A lone phenylalanine sits among the aliphatic and polar side chains of a largely helical site on an OmpH-like outer membrane protein from an unclassified Veillonella. Our binder is a 124-residue nanobody that meets this site mainly through its CDR3 loop. All the structures and binding effects described here are predicted by computer, and none has been measured.

Target sequence: MKSMWKRMATGAMMVCALGLVAGCGSSEKVGVVNTEKLVQESQKAKDINKEMEAKQKEVTDRLAQVQGTQTEEQFQQTQLNAQQELQIYGQAKGKEFKAYVESNIQAVAKEKELTVVANDQAIVSGGIDITEDVLKKMNESASSGETSK

Starting nanobody: QVQLVESGGGSVQAGGSLRLSCAASGSISSNYAMAWFRQAPGKGREGVAVIGSKTKYADAVKGRFTISQDNAKNTLYLQMNSLKPEDTAMYYCAAAEELLLGGNVLKQFLYDYWGQGTQVTVSS

That phenylalanine is the target's F97. Numbering runs straight along each chain, with no antibody scheme. Every mutation is in the nanobody, and each variant is compared with its parent, the best design so far.

Q: What do L100Y and L101S do in CDR3?

A: L100 rests on target T35, and its backbone hydrogen-bonds to T35 and N119. L101 lies against target K98 and V101. Predicted binding is stronger, and this variant becomes the parent. Y100 settles on target F97 and K98, S101 makes no lasting contact, and the nanobody's L99 takes over packing on T35. The tyrosine ring plausibly suits the phenylalanine and the lysine's hydrocarbon stem, though either mutation could be responsible.

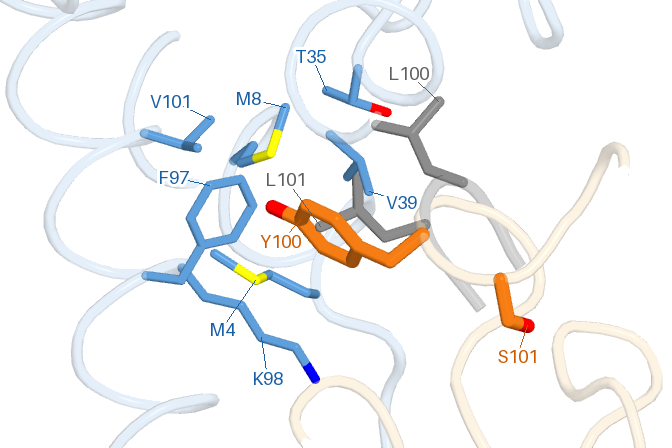
L100Y and L101S near target T35, F97 and K98, with the old binder overlaid on the new pose, old side chains gray, new ones orange and target residues blue. Throughout, dashed lines are the polar contacts of just the one model drawn; some don't hold up in repeat predictions, and the text doesn't count them.

Q: How about S27I with Q108W?

A: S27 in CDR1 has no stable contact, while Q108 in CDR3 leans on target M52. Predicted affinity falls, so the parent stays. I27 remains uninvolved, and W108 covers target M52, L86 and G90. Y100 gains a hydrogen bond to target E102 but leaves F97, so the added bulk may displace a more useful contact.

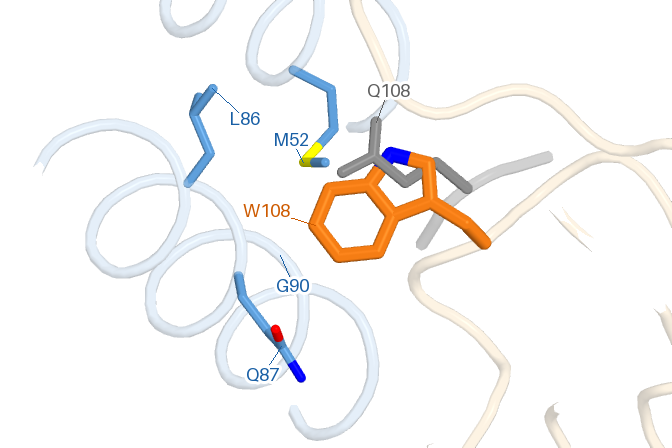
Q108W beside target M52, L86, Q87 and G90.

Q: What happens with Y32L and E97A?

A: Y32 in CDR1 makes no regular contact, and E97 in CDR3 forms a salt bridge with target K98. The variant is a poorer predicted binder and is dropped. Neither new side chain holds on to the target. The lost charge pair is the likely cost, although Y32 might also support the loops.

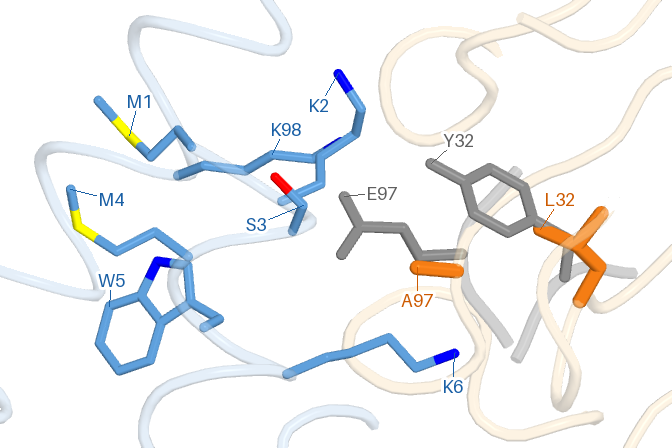
E97A and Y32L, shown with target K98 and the N-terminal stretch from M1 to K6.

Q: Next, K107R and F109W in CDR3?

A: K107 touches target V39, and F109 nestles among target A45, I48, G90, G94 and F97. The modelled interface improves, and both mutations carry forward. R107 hydrogen-bonds to the backbone of target V39 and rests on N49. W109 keeps most of the old ring's neighbors, reaches target M52 and hydrogen-bonds to N49. Tryptophan seems well matched to a greasy pocket with a polar rim, since it offers both a broad ring and an NH donor, but arginine may share the credit.

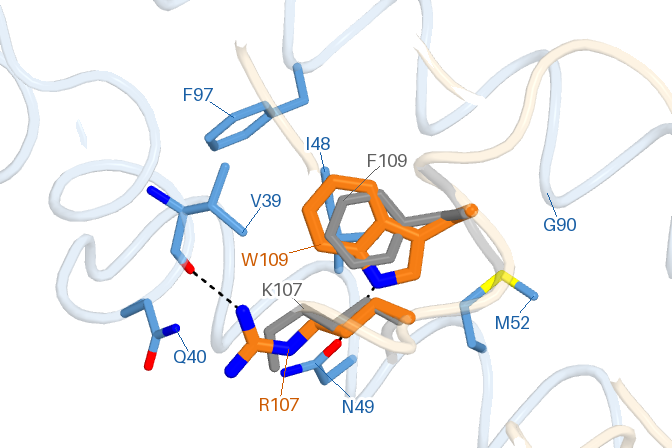
F109W and K107R among target V39, I48, N49, M52 and F97.

Q: What if isoleucine goes in twice, as Y100I and R107I?

A: Y100 now spans target T35, V39, F97 and K98, and R107 engages the V39 backbone and N49. Predicted affinity is essentially unchanged, and the parent is retained. I100 sits on target K98 and V101, I107 only grazes the surface, and the nanobody's L110 moves against F97. Other hydrophobic packing can apparently stand in for the tyrosine, and the arginine looks dispensable.

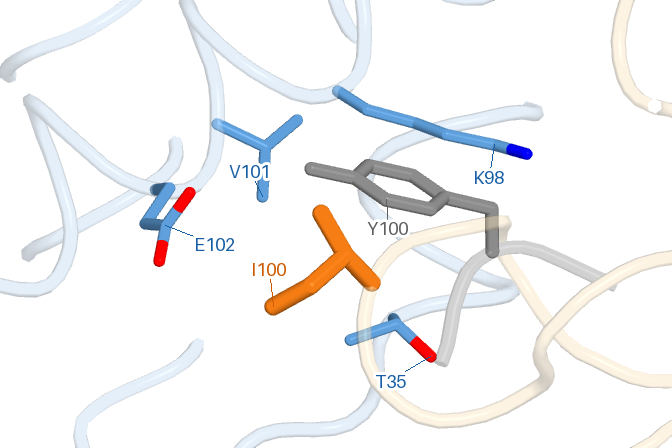
Y100I near target T35, K98, V101 and E102, with the old binder superimposed on the new pose.

Q: And glycine twice, with Y100G and W109G?

A: Both aromatics touch target F97, with W109 also filling the pocket by I48 and M52. Predicted binding is much weaker, and the variant is discarded. No reliable pose emerges. Removing both rings presumably strips away the hydrophobic core of the interface and leaves the loop floppier.

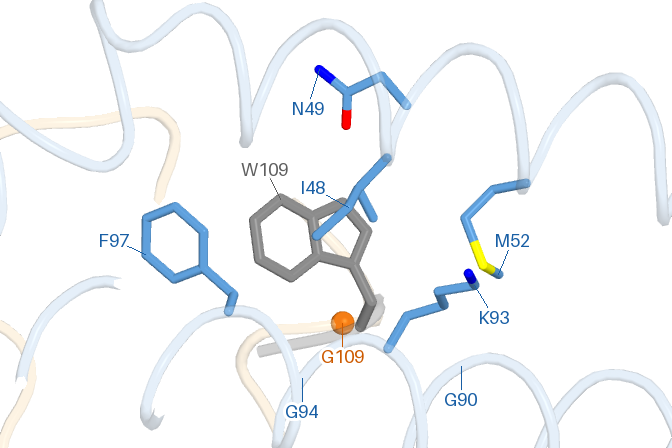
W109G, overlaid on the parent's pose, with target I48, N49, M52 and F97.

Q: Where do S101R and D112N lead?

A: S101 only brushes target E36. D112, late in CDR3, pairs with target K98 and hydrogen-bonds through its backbone to Q91. The modelled interface deteriorates, so neither mutation is kept. R101 skims target Q121 and N112 skims Q91, while Y100 loses target T35 and V39. Neutral asparagine cannot make the salt bridge, which again suggests that K98 favors acidic partners, though the arginine may contribute.

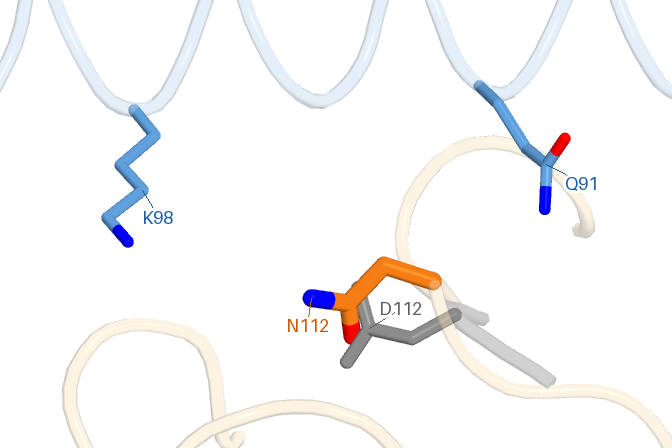
D112N next to target Q91 and K98.

Q: What comes of S29D and V105W?

A: S29 in CDR1 has no steady partner, and V105 in CDR3 rests on target E36. This is a better predicted binder, and it becomes the parent. Neither new residue makes a persistent contact. Instead, the backbone of nanobody G103 hydrogen-bonds to target E36, and N104 bonds to the E36 backbone and packs against V39, while R107 loses its bond to V39. The benefit may come indirectly from a reshaped loop.

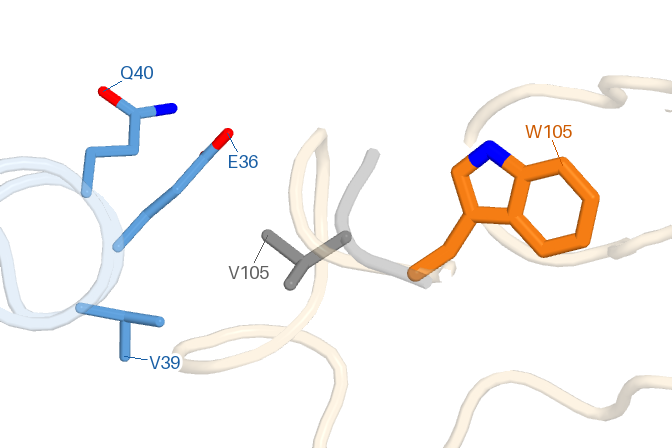
V105W near target E36, V39 and Q40.

Q: How does CDR3 respond to E97L and Y111P?

A: E97 holds its salt bridge to target K98, and Y111 lightly touches target Q91. Predicted affinity falls sharply, and the parent stands. L97 still lies on K98 and P111 stays marginal, but the pose shifts, and nanobody L99 and N104 lose their hydrogen bonds to target E36. Leucine cannot replace the charge, and proline probably strains the loop as well.

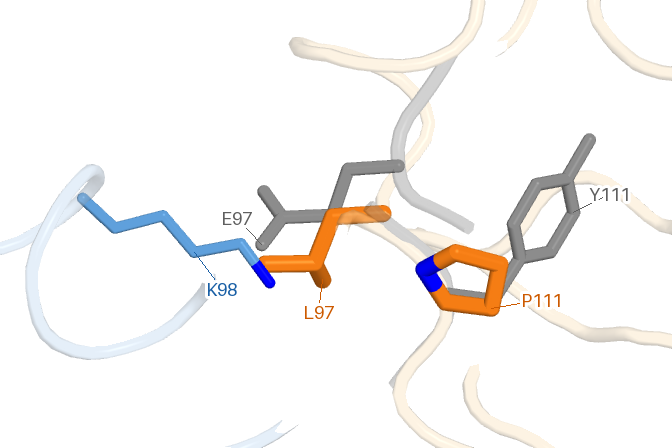
E97L and Y111P with target K98.

Q: What about two arginines, Y100R and W109R?

A: Y100 covers the target patch from T35 and V39 across to F97, K98 and V101, and W109 occupies the neighboring pocket. The result is a far poorer predicted binder, with no trustworthy pose, and it is set aside. Arginine is large, but its charge is probably costly to bury here, especially near target K98.

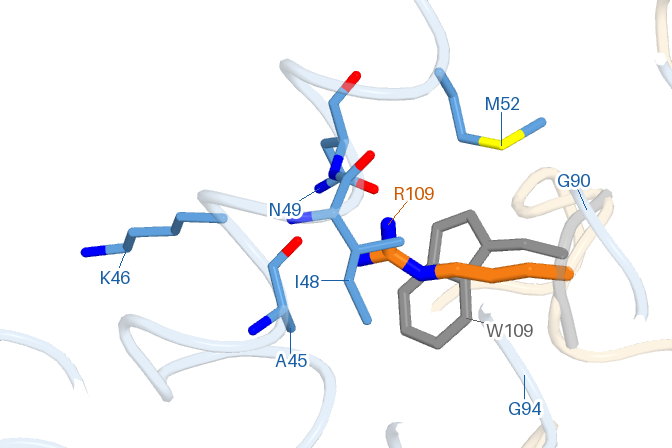
W109R, placed on the parent's pose, among target A45, I48, N49 and M52.

Q: What is the effect of G102L and N104Y?

A: In CDR3, G102 just reaches target E36, while N104 bonds to the E36 backbone and touches V39. The modelled interface deteriorates badly, leaving the parent in place. L102 and Y104 make only glancing contact with target T35 and E36, respectively. The pose moves, breaking both the nanobody's E97 salt bridge and its L99 backbone bond to E36. This turn may need glycine's flexibility, asparagine's compact amide, or both.

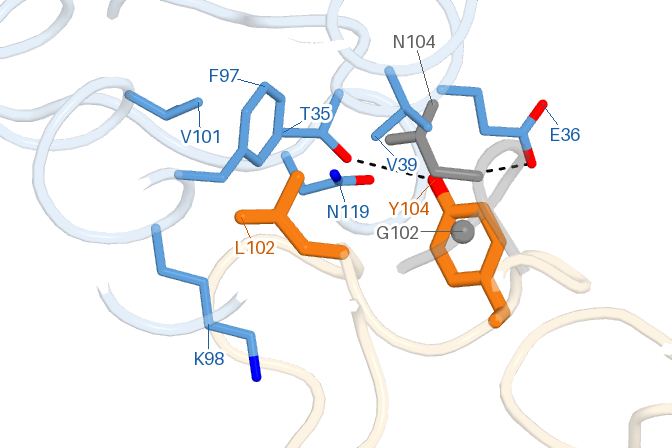
N104Y and G102L near target T35, E36 and V39, with the old binder overlaid on the new pose.

Q: Suppose Y100G is paired with W109F?

A: Y100 lies across target F97 and its neighbors, and W109 combines pocket packing with a hydrogen bond to target N49. Predicted binding is far weaker, so the pair is rejected. G100 has no lasting contact, and F109 stays in the pocket without the N49 bond. The pose shifts, and framework residues Q39, R45 and Y92 let go of target Q83 and Q87. Phenylalanine served at 109 in earlier parents, so the glycine is the likelier cause of so large a drop.

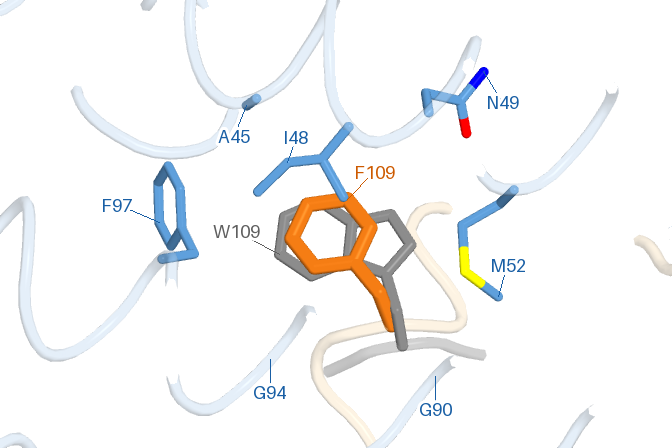
W109F among target A45, I48, N49, M52 and F97.

Q: How do N104E and W109T fare?

A: N104 ties the loop to the backbone of target E36, and W109 sits against target I48, M52 and F97. Predicted affinity drops steeply, and the parent is kept. The model finds no dependable pose. Threonine is probably too small for the pocket, and glutamate may be repelled by E36.

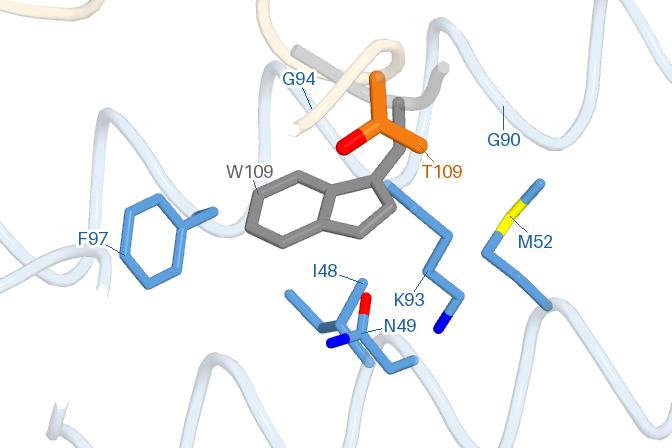
W109T with target I48, N49, M52 and F97.

Q: What follows from N104V and Y111D?

A: N104 contacts target E36 and V39, whereas Y111 hardly meets target Q91. This variant is a much poorer predicted binder and goes no further. Its pose is too uncertain to read. Valine has no side-chain hydrogen bond to offer, and Y111 may help shape the loop despite its slight contact.

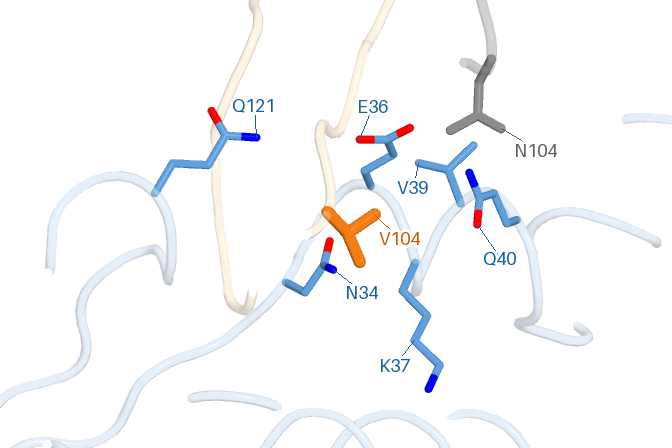
N104V, superimposed on the parent's pose, near target E36, V39 and Q40.

Q: What do W109N and D112L bring?

A: W109 fills the pocket and bonds to target N49, and D112 engages target K98 and Q91. Predicted binding weakens greatly, and neither mutation is adopted. There is no convincing pose to inspect, but losing the pocket's ring together with a salt bridge is a plausible explanation.

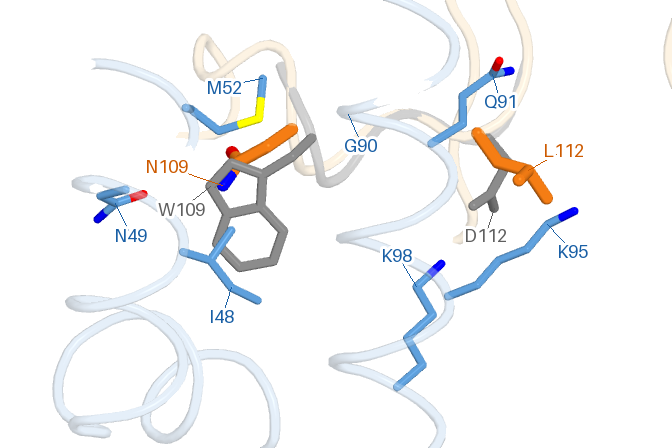
W109N and D112L, overlaid on the parent's pose, with target I48, N49, M52, Q91 and K98.

The best design overall carries S29D, L100Y, L101S, V105W, K107R and F109W. Its predicted binding is far stronger than the starting nanobody's, and its interface is modelled with confidence.

Final nanobody: QVQLVESGGGSVQAGGSLRLSCAASGSIDSNYAMAWFRQAPGKGREGVAVIGSKTKYADAVKGRFTISQDNAKNTLYLQMNSLKPEDTAMYYCAAAEELYSGGNWLRQWLYDYWGQGTQVTVSS

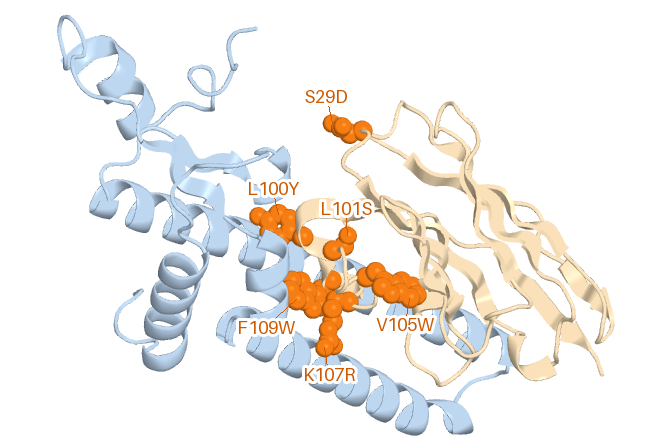
The whole final complex, with the target pale blue, the binder pale orange and side chains that differ from the start as orange spheres.

So what does this target want? Every variant changed two residues, so individual roles are inferred. The predictions favor a large aromatic at nanobody position 109, preferably tryptophan, to fill the pocket by target I48, M52 and F97 and bond to N49. They favor a substantial hydrophobic side chain at 100, such as tyrosine or isoleucine, and acids at 97 and 112 to pair with target K98.

Around target T35 and E36, the models favor keeping L99, the glycines at 102 and 103, and N104, which together shape a turn held by hydrogen bonds. Framework contacts with target Q83, Q87 and Q91 complete the interface, and position 107 seems tolerant. The changes to avoid, going by these predictions, are small or charged residues at 109, glycine or arginine at 100, loss of either acid, bulk in the 102 to 104 turn or at 108, and proline or aspartate at 111.